Q: The target is a protein adenylyltransferase from Pseudomonadota: MGREIRSVDIAKGGTRFCTCGRIDAEAQKIFDALQKDHWLSGLNKERFCEKLAEYYCELNMIHPFREGNGRVQRIFFEHLALSAGYELDWENVSRDEWIQANIDGVNVNYGPMEKIFKRIVRPL

The starting nanobody, numbered sequentially along its chain, is: QVQLVESGGGLVQPGGSLRLSCAASGFSMGNYLMTWVRQAPGKGPEWIADIIVGLAKERDDSTKGRFTISRDNAKNTLYLQMTSLKPEDTALYYCTAEGFGSTDPDDEDYYRGPGTQVTVSS

Computed backbone of the complex, before any changes:
Amino acid sequence: MGREIRSVDIAKGGTRFCTCGRIDAEAQKIFDALQKDHWLSGLNKERFCEKLAEYYCELNMIHPFREGNGRVQRIFFEHLALSAGYELDWENVSRDEWIQANIDGVNVNYGPMEKIFKRIVRPL
Amino acid sequence: QVQLVESGGGLVQPGGSLRLSCAASGFSMGNYLMTWVRQAPGKGPEWIADIIVGLAKERDDSTKGRFTISRDNAKNTLYLQMTSLKPEDTALYYCTAEGFGSTDPDDEDYYRGPGTQVTVSS
């Protein structure tokens, strides 16, 4: 028996507390903020990378300790970039730099992540 | 219980159109990465298109411009509108749902439906 819709307290093989409803609510605030920010459309590359780093790190803070946790989040921001006229080229992002940028972002230091995005964001 | 149930498949002539549906129950799909995948017998899966938080992307070059993914959150249903169908589009079409993750390592935030068969033949 799984944790259906993440809002039901159904334990599966453990005593872990289900927080799925709270996670969805916090993520929705970030998505609502992105919508008000016009999904980052109309920004030049410098401003886009600055905003992208901020939103990326803010969303990541909702799931700070999940191992292997970035796939869906990276896909979301790839879609966001495409809709705003940019693409992300992850080819030359080292694992250590990526991990450190995420750690710094948890401490509300978005500079390292912004630096990565400035390197990998390309106009379409 | 979580379920994804596809429908709308069938036999169609080349050049025809179909609209596939993927109805979700047991969870709200709004913040999930929803994907259409197809697989012909003896071949690997092909990721056709996905949508997350209303942002859609066509993944497969062979279907670009012909297949459109969309979602209706109020009906909790994902769609694939297919046009200009070709015999090589014959495959089992299924949807998947993947969440942003969970703090519970035993919780698989990934779901797959049983699929609906699309057969394009004269």

A: All structures and outcomes here are predictions rather than measurements, so real binding may differ.

Q: Does p.Glu98Ala with p.Glu108Asp in the binder's CDR3 strengthen or weaken the complex?

A: Glu98 forms a salt bridge with target Arg71 and rests against Val72; Glu108 has no steady contact. The pair is predicted to weaken it. No reliable pose emerges, so the lost salt bridge is only a possible cause.

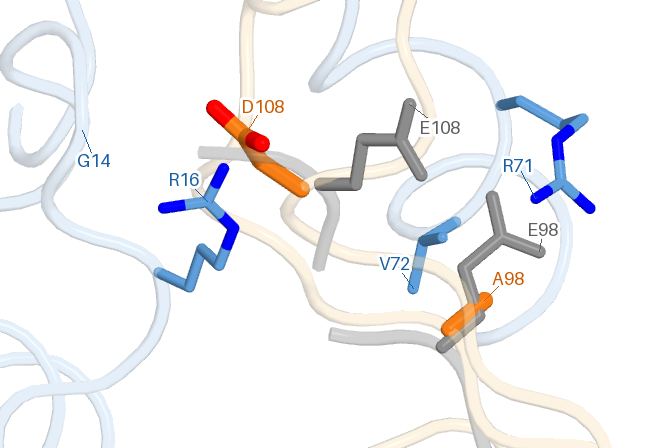
Changes p.Glu98Ala and p.Glu108Asp with target Arg71 and Val72; old side chains are gray, new ones orange and target residues blue. Only one of the repeated predictions is pictured each time, with dashes for its possible hydrogen bonds; a bond that most other predictions lack is treated as absent in the text.

Q: Imagine the starting design with only p.Glu98Tyr and p.Asp109Gln. How would its affinity compare?

A: This again replaces the partner of target Arg71, while binder Asp109 has no stable partner. Predicted affinity is much lower. The binder cannot be placed confidently, and neither change can be blamed alone.

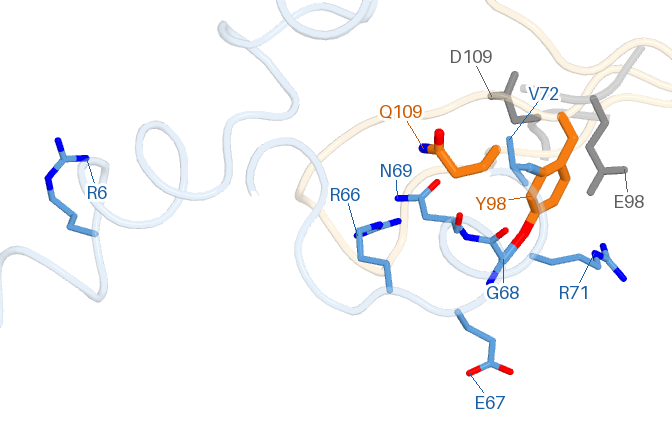
Changes p.Glu98Tyr and p.Asp109Gln with target Arg66, Arg71 and Val72.

Q: Are p.Ser28Thr in CDR1 and p.Pro105Tyr in CDR3 worth making?

A: Neither original residue steadily touches the target. No change in binding is expected. The pose shifts, Tyr105 grazes target Asn69, and binder Ser102 gains a backbone hydrogen bond to target Arg71. Binder Asn31 loses its bond to target Gln28, perhaps cancelling the gains.

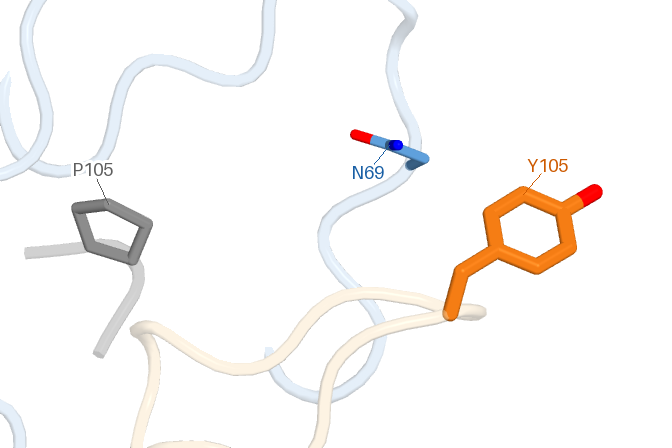
Change p.Pro105Tyr with target Asn69, the old binder overlaid on the new pose.

Q: What verdict would you give p.Ser102Pro?

A: Ser102, in CDR3, only brushes target Arg66. The verdict is unfavourable: predicted binding goes down. There is no dependable pose, but proline restricts the backbone and removes its amide hydrogen, which may disturb the loop.

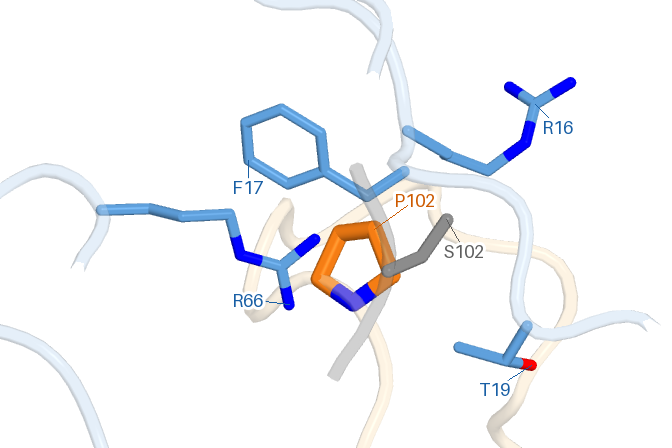
Change p.Ser102Pro with target Arg16, Phe17, Thr19 and Arg66.

Q: If we swap in p.Phe100Trp and p.Asp109Gly, does the binder hold on any differently?

A: Phe100, in CDR3, fills a pocket of target Phe31, Leu59, His63, Val72, Gln73 and Phe76; binder Asp109 has no steady contact. The binder is predicted to lose some hold. Trp100 touches the same residues in a shifted pose, so contacts don't explain the drop. The starting design remains the running best.

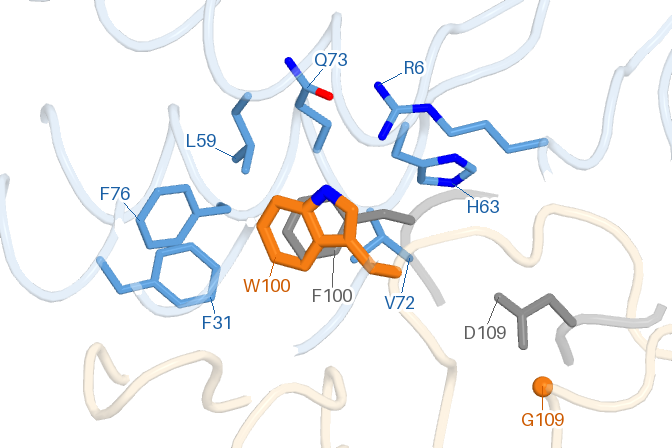
Changes p.Phe100Trp and p.Asp109Gly with target Phe31, Leu59 and Phe76.

Q: Does p.Gly30Trp with p.Gly101Phe strengthen or weaken the complex?

A: Gly30, in CDR1, has no lasting contact, and Gly101, in CDR3, just reaches target His63. The pair strengthens the modelled complex and becomes the running best. Trp30 lies against target Asp24, Ala27, Gln28 and Phe31, and Phe101 against target Ile23, Ala27, Ile62 and His63. Covering these helical surfaces probably outweighs the contacts that binder Asn31 and Phe100 lose, though neither ring earns the credit alone.

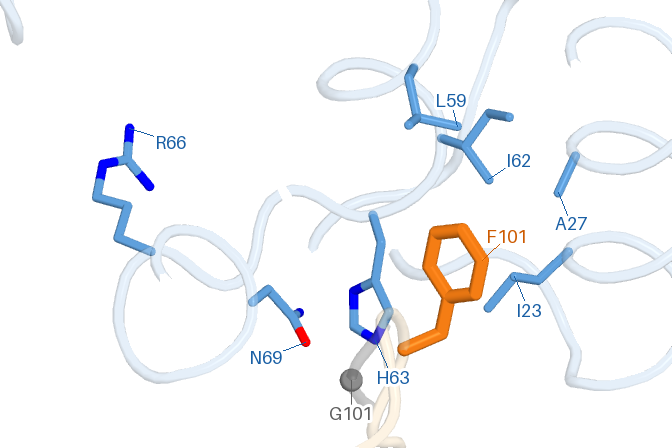
Change p.Gly101Phe with target Ile23, Ala27, Ile62 and His63.

Q: Imagine this running best with only p.Trp30Asn and p.Phe100Asn. How would its affinity compare?

A: Trp30 covers the helix around target Ala27, and Phe100 occupies the pocket beside target Phe76. Predicted affinity is far lower, with no trustworthy pose. Small polar side chains probably cannot replace so much hydrophobic packing.

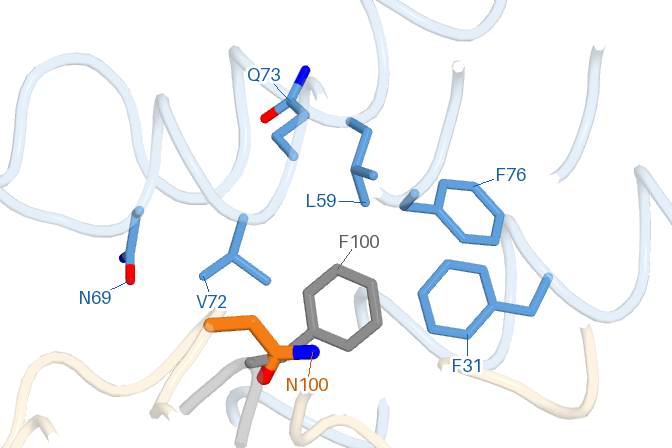
Change p.Phe100Asn with target Phe31, Leu59, Val72 and Phe76.

Q: I'm thinking about p.Ala56Pro with p.Phe101Gly. Worth it?

A: Ala56, in CDR2, skims target His79, while Phe101 covers the patch around target Ile62. The pair offers nothing for binding, with no change expected. Pro56 grazes target His79 and Leu82, and Gly101 grazes target Phe65. Binder Phe100 regains target His63, which may help offset the missing ring. Neither change is kept.

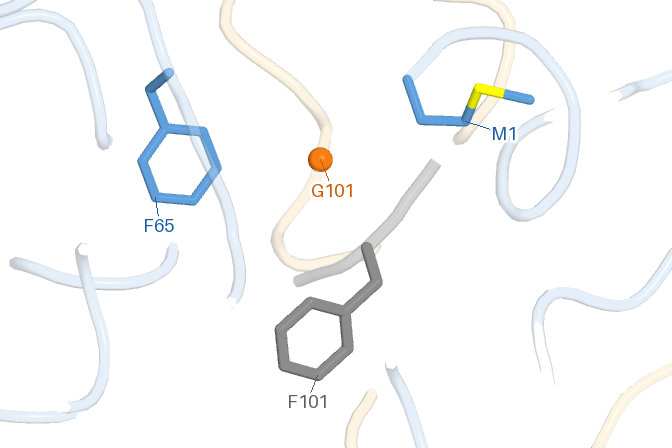
Change p.Phe101Gly with target Met1 and Phe65, the old binder overlaid on the new pose.

Q: What is your verdict on p.Asp104Ser?

A: Asp104, in CDR3, has no consistent target contact. The verdict is favourable: predicted binding goes up, and this becomes the running best. The pose shifts, but Ser104 has no steady partner here either, so contacts don't explain the gain.

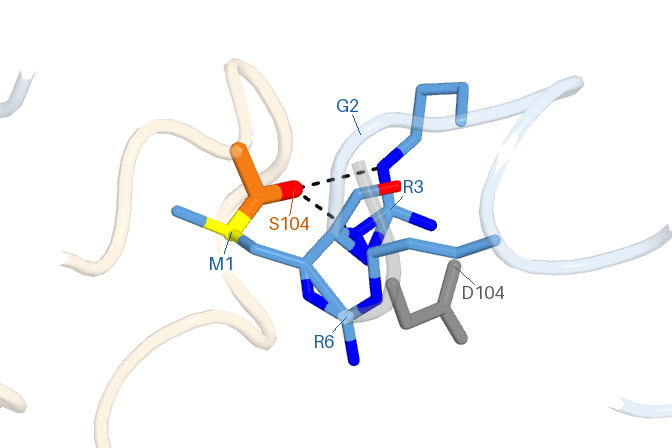
Change p.Asp104Ser with target Met1, Arg3 and Arg6, the old binder overlaid on the new pose.

Q: With p.Asn31Leu and p.Thr103Asp swapped in, does the binder hold on any differently?

A: Asn31, in CDR1, now hydrogen-bonds to target Asp24, and Thr103, in CDR3, leans on target Phe65. It is predicted to hold on better, and both changes carry forward. Leu31 nestles against target Ala27 and Phe31, Asp103 brushes target Arg66, and binder Phe101 gains target Leu59. Extra hydrophobic packing is a plausible reason, though the changes aren't separated.

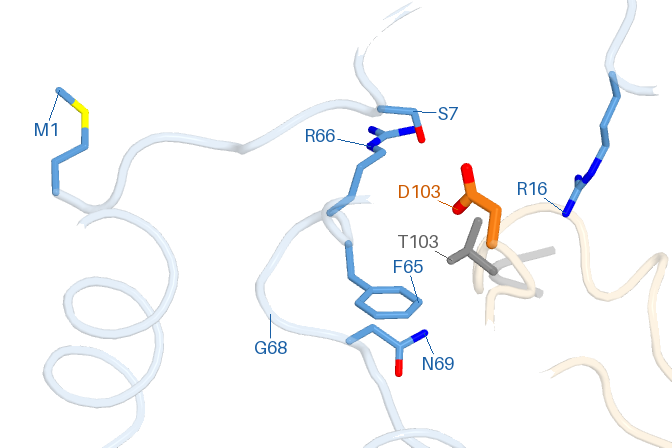
Change p.Thr103Asp with target Phe65, Arg66 and Asn69.

Q: Does p.Lys57Arg with p.Phe101Gly strengthen or weaken the complex?

A: Lys57, in CDR2, lies along target His79 and Leu82; Phe101 covers target Ile23, Ala27, Leu59, Ile62 and His63. The pair is predicted to weaken it. Arg57 hydrogen-bonds to target His79, and CDR2 gains backbone bonds to target Arg6 and Val8. Gly101 leaves its patch mostly bare, which may cost more than those bonds return.

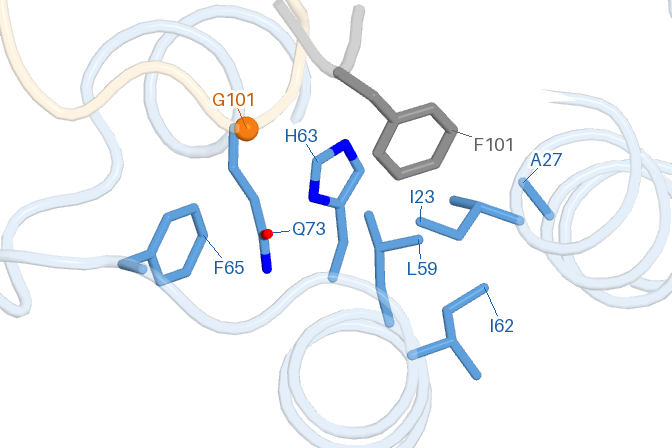
Change p.Phe101Gly with target Ile23, Ala27, Leu59, Ile62 and His63.

Q: Imagine a version differing from the running best only by p.Phe101Gly. How would its affinity compare?

A: The ring covers that same largely hydrophobic patch. Predicted affinity is lower without it. Gly101 only skims target His63 and Phe65, although binder Ser102 gains a backbone bond to target Arg71. The ring's packing seems to matter in this design, even though its removal alongside p.Ala56Pro is tolerated in an earlier one.

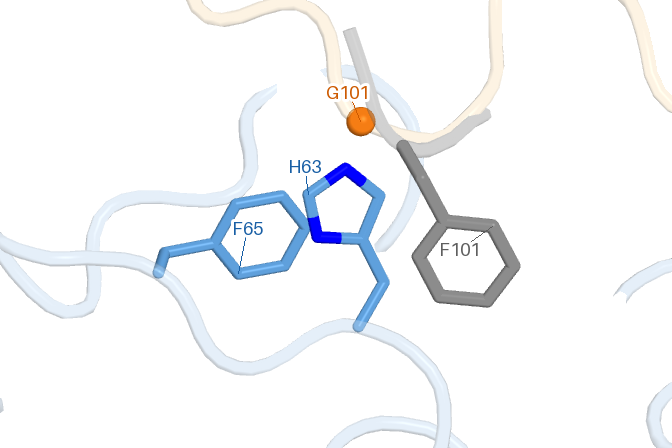
Change p.Phe101Gly with target His63 and Phe65, the old binder overlaid on the new pose.

Q: Would p.Leu55Thr with p.Lys57Leu in CDR2 be worth it?

A: Leu55 sits against target Phe76, His79 and Leu80, and Lys57 against target His79 and Leu82. Probably not; binding is predicted to fall. Leu57 keeps lysine's partners, while Thr55 and binder Arg59 hydrogen-bond to target His79. Threonine misses target Phe76 and Leu80, so lost hydrophobic contact may be responsible.

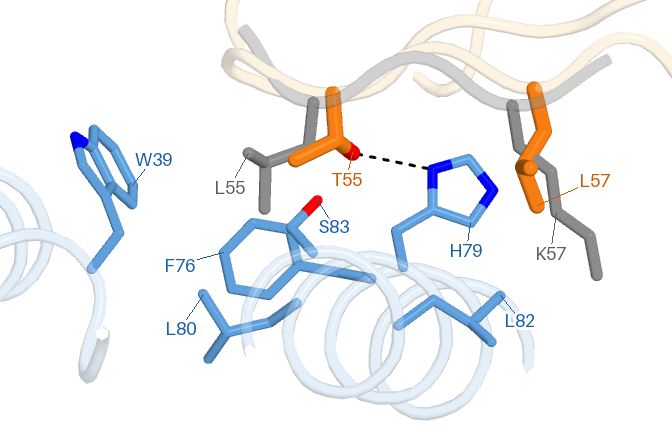
Changes p.Leu55Thr and p.Lys57Leu with target Phe76, His79, Leu80 and Leu82.

Q: What verdict would you give p.Glu98Trp with p.Glu108Gly?

A: Glu98 still pairs with target Arg71 and touches Val72; binder Glu108 has no steady partner. The verdict is neutral: predicted binding is flat, and neither change is kept. Trp98 rests against both target residues, and CDR2 gains backbone bonds to target Arg6 and Val8. Other contacts can apparently stand in for the salt bridge here.

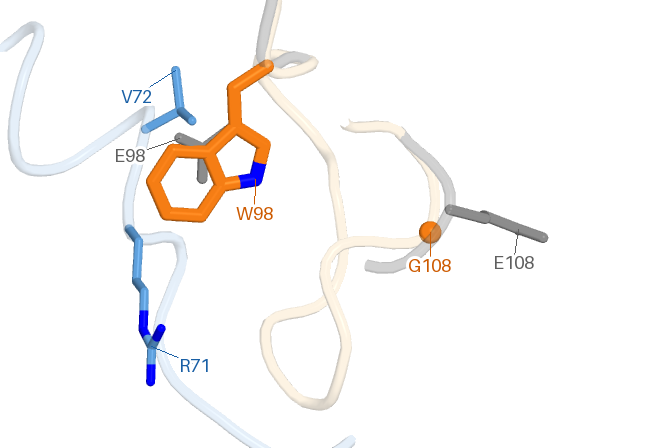
Changes p.Glu98Trp and p.Glu108Gly with target Arg71 and Val72, the old binder overlaid on the new pose.

Q: If we swap in p.Leu31Trp and p.Glu108Tyr, does the hold change?

A: Leu31 touches target Ala27 and Phe31, while binder Glu108 has no regular contact. The predicted hold is far weaker. Trp31 adds target Gln28 and Tyr108 finds no stable partner. Binder Trp30 loses target Gln28 and Phe31, and Phe101 loses target Ile62, suggesting that the bulkier Trp31 displaces its neighbours.

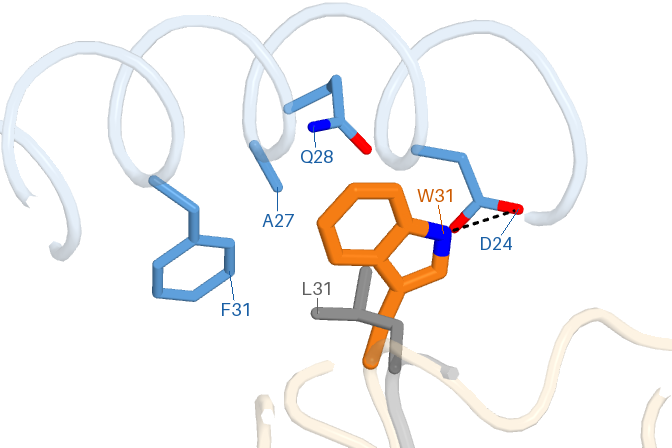
Change p.Leu31Trp with target Asp24, Ala27, Gln28 and Phe31.

Q: Does p.Phe100Trp alone strengthen or weaken the complex?

A: Phe100 contacts target Phe31, Leu59, Val72, Gln73 and Phe76. The change is predicted to do neither, so phenylalanine stays. Trp100 keeps those partners and hydrogen-bonds to Gln73, but binder Phe101 loses target Ala27 and Leu59, possibly an even trade.

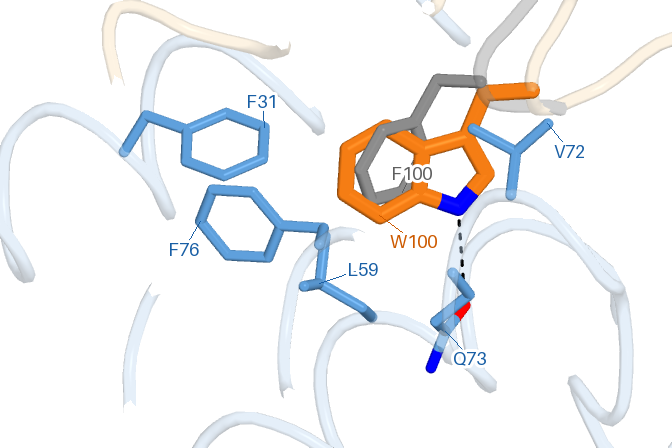
Change p.Phe100Trp with target Phe31, Leu59, Val72, Gln73 and Phe76.

Q: Imagine the running best with only p.Asp50Asn. How would its affinity compare?

A: Asp50, in CDR2, hydrogen-bonds to target His79. Predicted affinity is comparable, and aspartate stays. Asn50 keeps the bond, suggesting that the negative charge is dispensable.

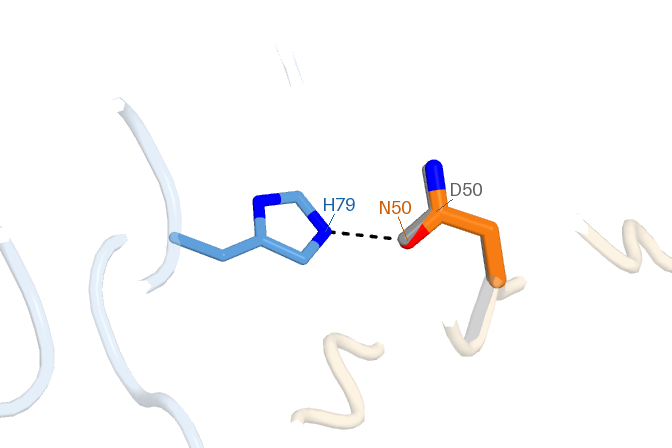
Change p.Asp50Asn with target His79, the old binder overlaid on the new pose.

Q: I'm thinking about p.Trp30Arg. Worth it?

A: Trp30 lies across target Ala27, Gln28 and Phe31. Probably not; binding is expected to fall. Arg30 touches and hydrogen-bonds to Gln28 but gives up the other two, and binder Phe101 loses target Leu59. A flexible, charged side chain likely covers this surface less well than a broad ring.

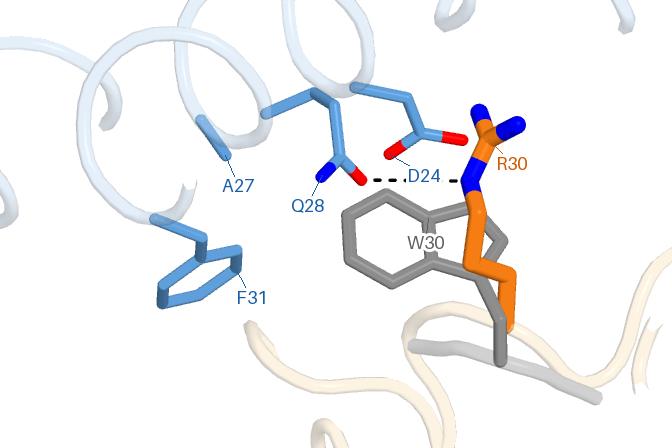
Change p.Trp30Arg with target Asp24, Ala27, Gln28 and Phe31.

Q: Which design is best overall?

A: The one carrying p.Gly30Trp, p.Asn31Leu, p.Gly101Phe, p.Thr103Asp and p.Asp104Ser, confidently modelled and predicted to bind far better than the start: QVQLVESGGGLVQPGGSLRLSCAASGFSMWLYLMTWVRQAPGKGPEWIADIIVGLAKERDDSTKGRFTISRDNAKNTLYLQMTSLKPEDTALYYCTAEGFFSDSPDDEDYYRGPGTQVTVSS

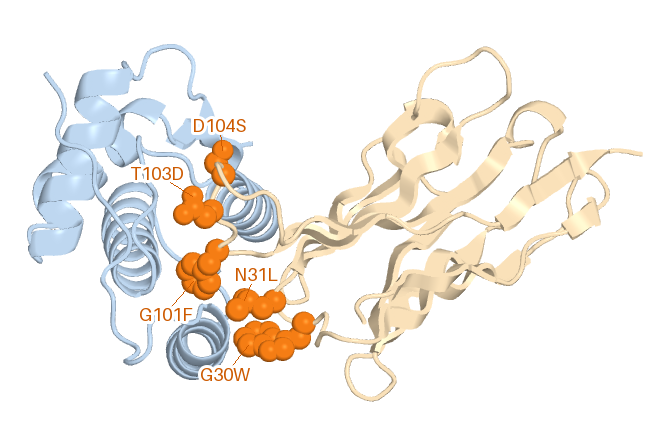
The final complex, with the target pale blue, the binder pale orange and changed side chains as orange spheres.

Q: What does this target want from a binder?

A: The predictions favour hydrophobic coverage of its helices. On the binder, that means an aromatic ring in the pocket at position 100, broad rings at 30 and 101, and leucine-sized side chains at 31 and 55, supported by Leu33, Ile52, Val53 and Lys57.

Among the polar contacts, binder position 50 reaches target His79 with either aspartate or asparagine. Glu98 pairs with target Arg71, though tryptophan is tolerated there in one combination. Serine is preferred to aspartate at 104 and hydrogen-bonds to target Asn69 in the final model.

The predictions argue against proline at binder position 102 and against trading hydrophobic packing for polar contacts, even when hydrogen bonds appear. Less certainly, they also discourage crowding position 31 with tryptophan.